Engineer: The target is a YdeI/OmpD-associated family protein from Bacilli, with this sequence: MVHVEDLKQYLSKNGELLEKYNQLTFGYQKDWARYVYSAKRKETQEKRLLEMETVLGEGFKSMELYRQSKN
The starting binder, which is the first baseline, is this minibinder: MNDSDLSFREYDRMLTAAHRAIKLAEREGLLSPAEARREIIRAIRGVRRAAGLLRRLQRQLGRRRPTAGERERLRFIRIWLSLQ

The predicted pose of the binder on its target:
């Protein structure tokens, strides 16, 4: 199940983040959508959305790259 | 590839616990919505830093099984960092 359009709709509130998401390859875009929407609980989805905003806002393409980077 | 001593599952579990605690504090009126958001972002960054600290502690313990006291301290460090 692919929810890339749902993430774009969510990010439309923040044009800078939406632009960063749009610049990702489709593979990265799908990975984010799967990460967020595979969660069963709305509360977990909300947490994962904020994770995505934080990670994209700091200039990283994926959760894995963010975790591996040095502070 | 193994660039981190913590699995993704452990990472996600720690952050989920921190998120739940922060949202509870917001619901109880101890944090405003803006404060809660800032604390969650701080926790996201803190869990990355905590993974580094836990990796270093585990290396100091070597390959031996940690004692009950060491496990409790590791749990406390995880909780404490998840609230930063």
């Amino acid at each position: 199940m692919v929810h890339v359009e749902d993430l774009k709709q969510y990010l439309s509130k923040n044009g800078e983040l939406l632009e960063k998401y749009n610049q990702l390859t489709f593979g990265y875009q799908k990975d984010w959508a799967r990460y967020v929407y595979s969660a069963k609980r709305k509360e977990t989805q909300e947490k994962r959305l904020l994770e995505m905003e934080t990670v994209l806002g700091e200039g990283f393409k994926s959760m894995e790259l963010y975790r591996q980077s040095k502070n | 590839m193994n660039d981190s001593d913590l699995s993704f599952r452990e990472y996600d579990r720690m952050l989920t616990a921190a998120h739940r605690a922060i949202k509870l504090a917001e619901r109880e009126g101890l944090l405003s919505p803006a404060e809660a958001r800032r604390e969650i972002i701080r926790a996201i960054r803190g869990v990355r830093r905590a993974a580094g600290l836990l990796r270093r502690l585990q290396r100091q313990l070597g390959r031996r099984r940690p004692t009950a006291g060491e496990r409790e301290r590791l749990r406390f460090i995880r909780i404490w960092l998840s609230l930063q």

Analyst: Every structure here, and the direction of every change in binding, comes from computation; no experiment has confirmed any of it.

Engineer: The first step makes three replacements: F to N at position 8 and R to Y at position 20, both on the binder's first helix, and R to P at position 45 on its second. What do they do to the binder's affinity for the target?

Analyst: They lower it, by a large predicted margin. In the baseline, F8 packs against the target's Y35 and R67, R45 forms a salt bridge with the target's E58, and R20 sits near the target's R41, a like charge. The variant has no reliable modelled pose, so its new contacts are unknown. Proline tends to break helices, which may contribute, but the three changes can't be separated.

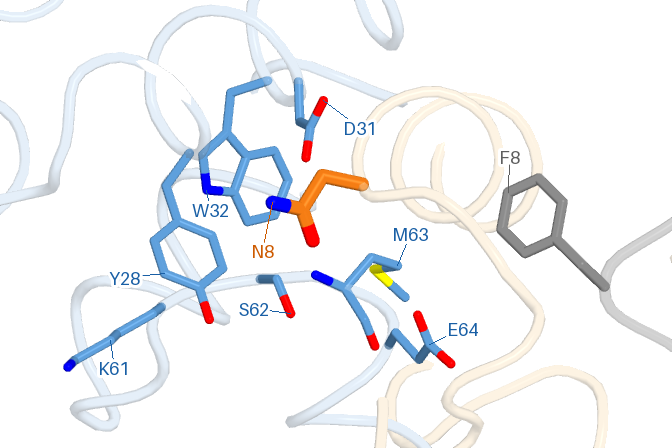
F8N, with the variant laid onto the earlier design's pose: old side chain gray, new one orange, and target residues including W32, K61 and M63 in blue. Here and below, any dashes link polar atoms that lie close in one sampled model; a bond that most other predictions lack is treated as absent in the text.

Engineer: The next step makes one replacement, R to Y at position 45. Is the variant predicted to strengthen or weaken binding to the target?

Analyst: Predicted to weaken it, again by a lot. The baseline's R45 pairs its positive charge with the target's negative E58. Tyrosine is uncharged and can't keep that salt bridge, which probably explains the loss, though the variant's own pose is unreliable. Here the effect belongs to position 45 alone.

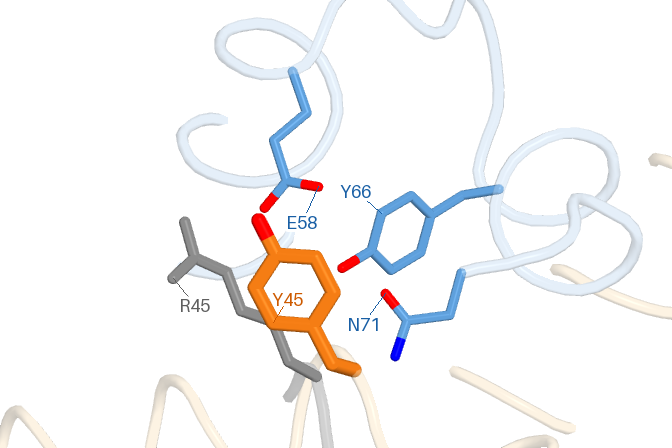
R45Y laid onto the earlier design's pose, with the target's E58, Y66 and N71.

Engineer: Now Y to D at position 11 and L to Y at position 15, on the first helix, with I to L at position 44 on the second. Would the binder bind better or worse after these?

Analyst: Much worse, according to the predictions. Y11 packs on the target's R67, L15 on its E51, and I44 on its L50, E51, T54 and Y66. No trustworthy pose shows what replaces those contacts. Aspartate is much smaller than tyrosine and has no ring, so lost packing at position 11 is one plausible cause, but the blame can't be divided.

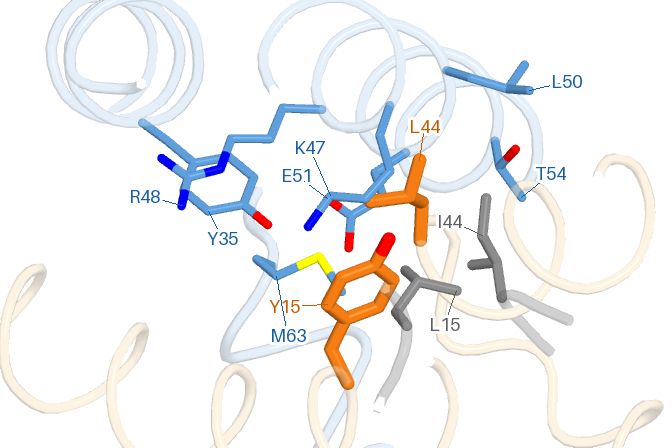
L15Y and I44L laid onto the earlier design's pose, with target residues including K47, L50, E51 and T54.

Engineer: This step is a single replacement on the first helix, R to A at position 13. Does the variant hold on to the target more tightly?

Analyst: Seemingly yes; the predicted gain is plain, and A13 is carried into the new baseline. Neither side chain has a lasting contact with the target. Elsewhere, R48 now also packs on the target's N71, while L6 loses a backbone hydrogen bond to R67 and D12 loses one to Y35. Those shifts don't explain the improvement.

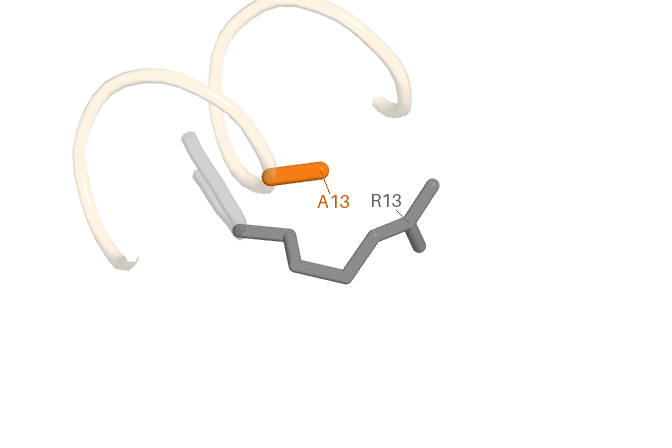
R13A in close-up, with no target residue near enough to be drawn.

Engineer: From that baseline, D to W at position 12 and K to Y at position 23 on the first helix, plus I to V at position 41 on the second. Does this variant bind the target more tightly than the baseline?

Analyst: No; predicted binding is far weaker. D12 holds a salt bridge with the target's K47, I41 packs on its L50, and K23 only grazes its E43. Tryptophan can't supply the negative charge that K47 had beside it, a likely part of the problem. The pose is too uncertain to apportion the loss.

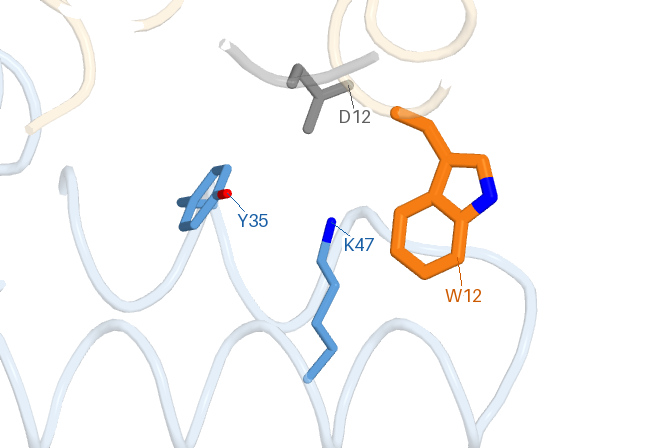
D12W laid onto the earlier design's pose, with the target's Y35 and K47.

Engineer: Next, R to G at position 37 and I to K at position 41, on the second helix, and R to K at position 48, at the third. In which direction do they push binding?

Analyst: Downward, and steeply, in the predictions. R37 packs on the target's L50 and pairs with its E53; I41 also packs on L50. R48 forms a salt bridge with E58, hydrogen-bonds to S69 and to the backbone of Y66, and packs on Y66 and N71. A charged lysine at 41 seems a poor partner for greasy L50, but the three changes are confounded and the pose is unreliable.

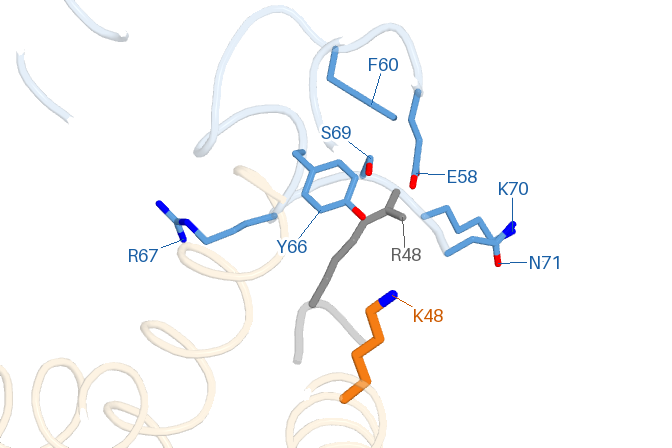
R48K laid onto the earlier design's pose, with target residues including E58, Y66, S69 and N71.

Engineer: Position 41 again, alone this time: I to L. What does that do to the binder's affinity for the target?

Analyst: Lowers it, plainly though not drastically, by prediction. I41 packs on the target's L50, and leucine is just as greasy and the same size. The difference is where the side chain branches, so shape may matter here, but the leucine's contacts aren't reliably modelled.

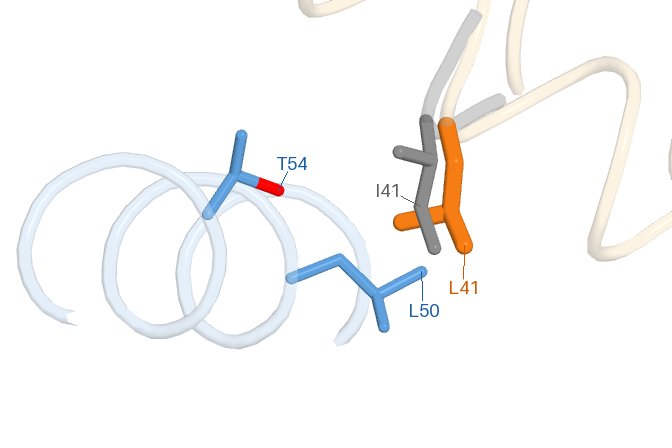
I41L in close-up, with the target's L50 and T54.

Engineer: Now T to I at position 16 on the first helix, I to D at position 44 on the second, and W to F at position 80 on the fourth. Is the variant predicted to strengthen or weaken binding to the target?

Analyst: To weaken it greatly. T16 has only a light contact with the target's K47, and W80 has no steady one. I44, by contrast, packs on L50, E51 and T54. Aspartate would put a negative charge by greasy L50 and like-charged E51, a reasonable suspect, though not an isolated one.

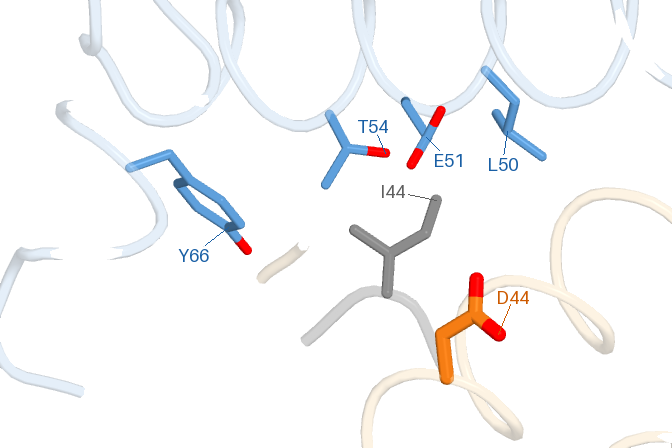
I44D laid onto the earlier design's pose, with the target's L50, E51, T54 and Y66.

Engineer: A single replacement in the loop at the start of the chain: N to S at position 2. Would the binder bind better or worse after it?

Analyst: Neither; it should be similar. N2 has no lasting contact with the target, and neither does S2. Swapping one small polar residue for another away from the interface would be expected to matter little. The baseline keeps N2.

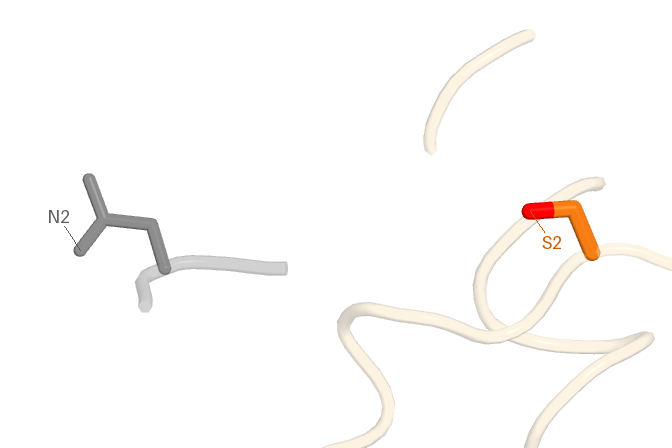
N2S, with the old binder laid onto the new pose and no target residue near enough to be drawn.

Engineer: This step combines Y to I at position 11 on the first helix with R to P at position 37 and I to S at position 44 on the second. Does the variant hold on to the target more tightly?

Analyst: Seemingly not; its predicted grip loosens severely. Y11 packs on the target's M63 and R67, R37 packs on L50 and pairs with E53, and I44 covers L50, E51 and T54. Serine is small and polar, so it probably covers L50 poorly, while proline may disturb the helix. No dependable pose separates these effects.

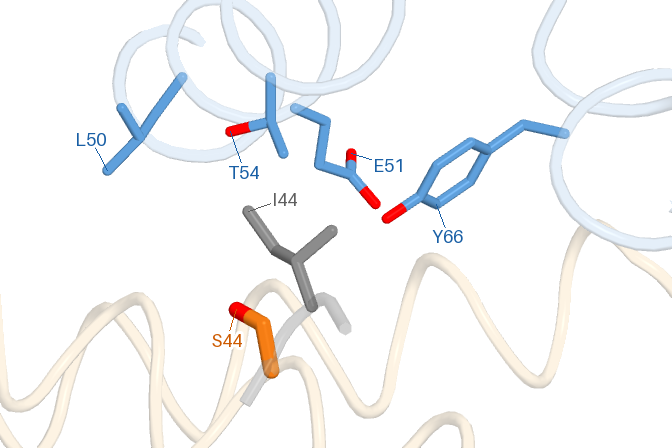
I44S laid onto the earlier design's pose, with the target's L50, E51, T54 and Y66.

Engineer: Next, S to Q at position 7 in the first loop, R to W at position 45 on the second helix, and R to L at position 49 on the third. Does this variant bind the target more tightly than the baseline?

Analyst: No; binding is much weaker in the predictions. S7 and R49 make only slight contact, with the target's R67 and N71 respectively, whereas R45 has its salt bridge with E58. Tryptophan removes that positive charge, just as tyrosine did in the single replacement there. That is the likeliest reason, but the other two changes may add to it.

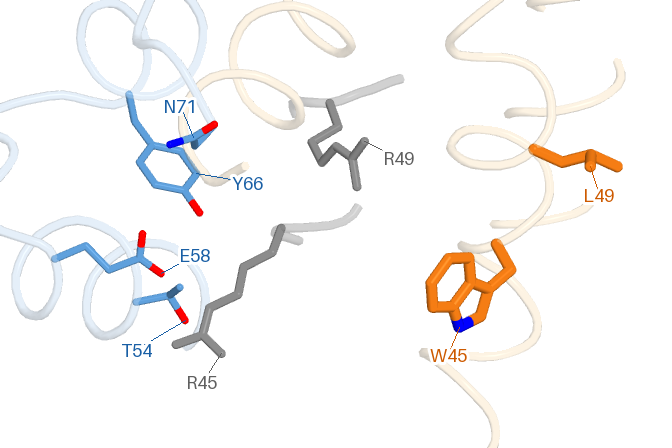
R45W and R49L laid onto the earlier design's pose, with the target's T54, E58, Y66 and N71.

Engineer: Three on the first helix: D to N at position 12, L to F at position 15 and R to Y at position 27. In which direction do they push binding?

Analyst: Downward, by a large predicted margin. D12 pairs with the target's K47, L15 packs on K47 and E51, and R27 merely brushes E43. Asparagine is close to aspartate in size but carries no charge, so losing the salt bridge may hurt. With no reliable pose, L15F could be equally responsible.

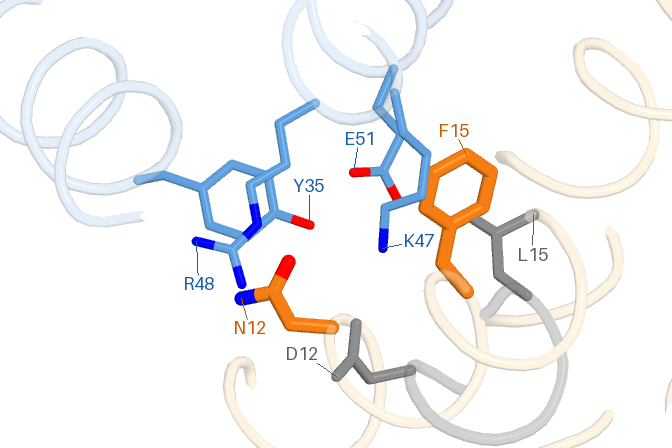
D12N and L15F laid onto the earlier design's pose, with the target's Y35, K47, R48 and E51.

Engineer: Now F to M at position 8 on the first helix, R to K at position 37 on the second, and R to Y at position 48 on the third. What do they do to the binder's affinity for the target?

Analyst: Nothing meaningful; predicted affinity holds steady, and the baseline is unchanged. M8 packs on the target's M63 and R67 instead of Y35 and R67. K37 still packs on L50 but loses the salt bridge with E53. Y48 gives up R48's polar contacts and packs on M63, Y66 and R67, while the binder's R56 gains contact with N71. New packing may offset the lost polar contacts.

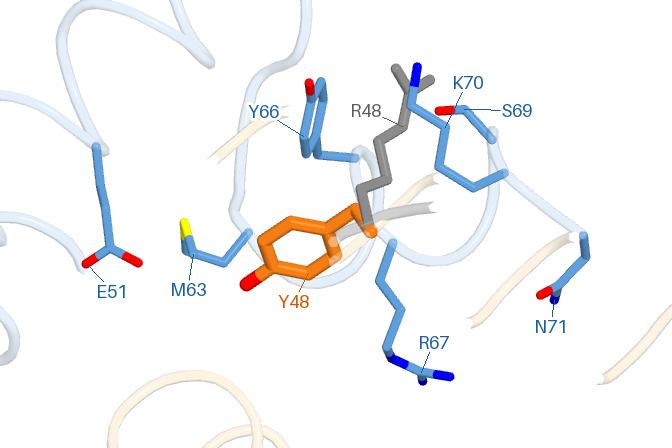
R48Y in close-up, with target residues including M63, Y66, R67 and N71.

Engineer: This step takes T to M at position 16 on the first helix, with A to P at position 68 and F to Y at position 76 on the fourth. Is the variant predicted to strengthen or weaken binding to the target?

Analyst: To strengthen it, by a plain margin, so all three replacements enter the baseline. M16 packs on the target's E43 and K47, where T16 had only a light touch on K47; a longer side chain can reach more. Positions 68 and 76 have no steady contact before or after. The loop gains hydrogen bonds, from the backbones of D3 and L6 to R67 and from S4 to N71, while L15, H19 and R37 each lose some packing. The credit stays shared.

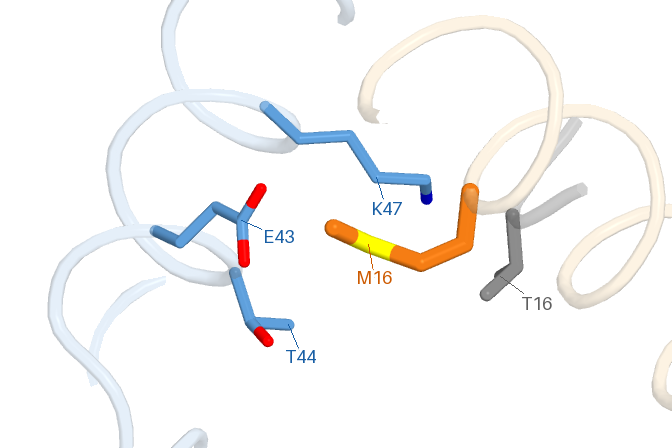
T16M in close-up, with the target's E43, T44 and K47.

Engineer: One replacement in that loop: S to D at position 7. Would the binder bind better or worse after it?

Analyst: Far worse, the predictions say. S7 lightly touches the target's R67, and D7 has no steady contact, even though its charge is opposite to R67's. The loop's hydrogen bonds from D3 and L6 to R67 and from S4 to N71 also vanish. L15 regains packing on E51, evidently too little to compensate. The added charge may disturb how the loop sits.

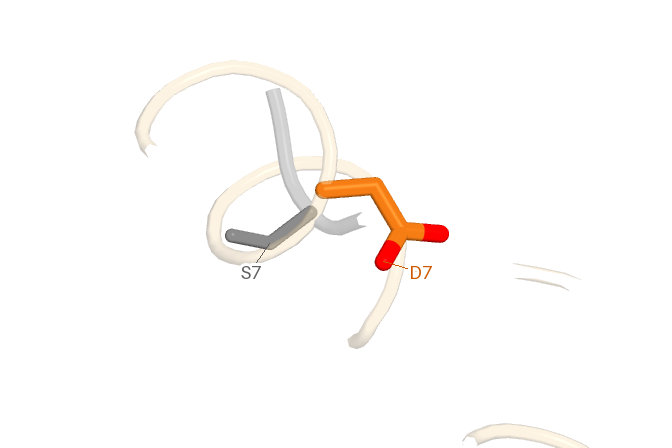
S7D in close-up, with no target residue near enough to be drawn.

Engineer: Now M to T at position 16 on the first helix, with R to V at position 73 and W to F at position 80 on the fourth. Does the variant hold on to the target more tightly?

Analyst: Seemingly yes, and by a large predicted margin; all three become part of the baseline. T16 trades M16's packing on E43 and K47 for a hydrogen bond to K47. F8 now packs on the target's M63, and L15 on K47 and E51, while S4's hydrogen bond to N71 and R37's salt bridge with E53 disappear. Positions 73 and 80 have no steady contact in either version. The restored packing may help, but no single replacement can claim the gain.

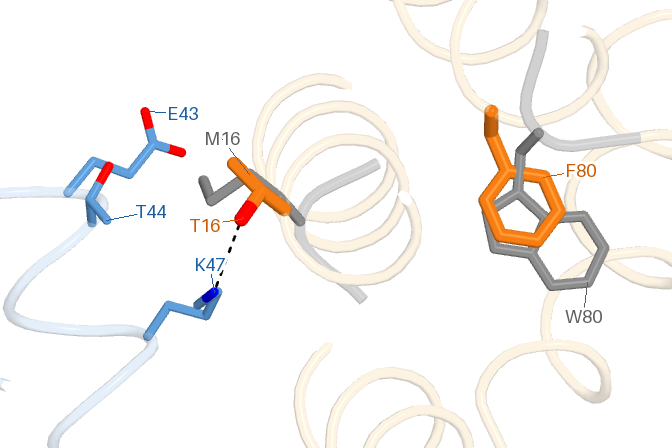
M16T and W80F in close-up, with the target's E43, T44 and K47.

Engineer: Which design ends up best overall?

Analyst: The one from this last step, predicted to bind far better than the start. It differs by R13A, A68P, R73V, F76Y and W80F; position 16 is back to its original T. Its sequence is: MNDSDLSFREYDAMLTAAHRAIKLAEREGLLSPAEARREIIRAIRGVRRAAGLLRRLQRQLGRRRPTPGEREVLRYIRIFLSLQ

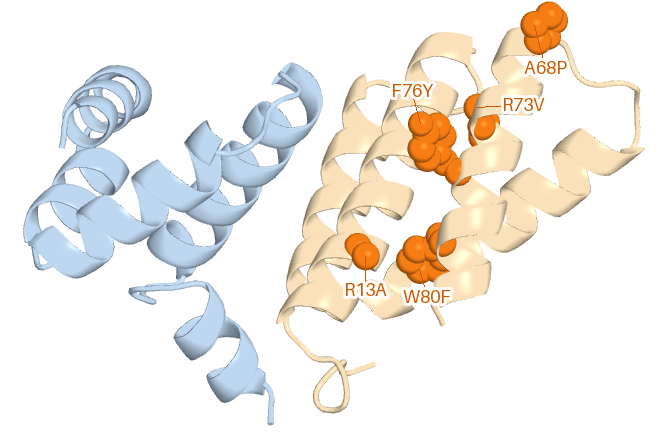
The whole final complex, target pale blue and binder pale orange, with side chains that differ from the start as orange spheres.

Engineer: So what does this target want from a binder?

Analyst: The predictions favor a greasy patch framed by well-placed charges. On the second helix, I41 and I44 cover the target's L50. Leucine alone at 41 weakens predicted binding, and every set that changed 44 fared badly, so isoleucine is the safer choice at both. Next to them, R45 should stay positive to face E58; this is the clearest charge lesson, since tyrosine alone costs a great deal.

On the first helix, D12 suits the positive K47 and R48, and Y11 and L15 supply packing around M63, R67, K47 and E51. Every set that altered them did poorly, though none of the three was tested alone. Position 8 wants a greasy side chain: phenylalanine serves, and methionine appeared in a set that held steady. Position 16 is less settled, as threonine and methionine each arrived in an improving set.

In the first loop, keep S7 small and uncharged, because aspartate there is costly by itself. Positions 37 and 48 tolerated lysine and tyrosine in one combined step, but other changes there came in sets that failed. Avoid proline within the second helix, with the caution that it was only tried alongside other changes. Finally, residues without direct contacts can still matter: R13A alone improves the prediction, for reasons the contacts don't reveal.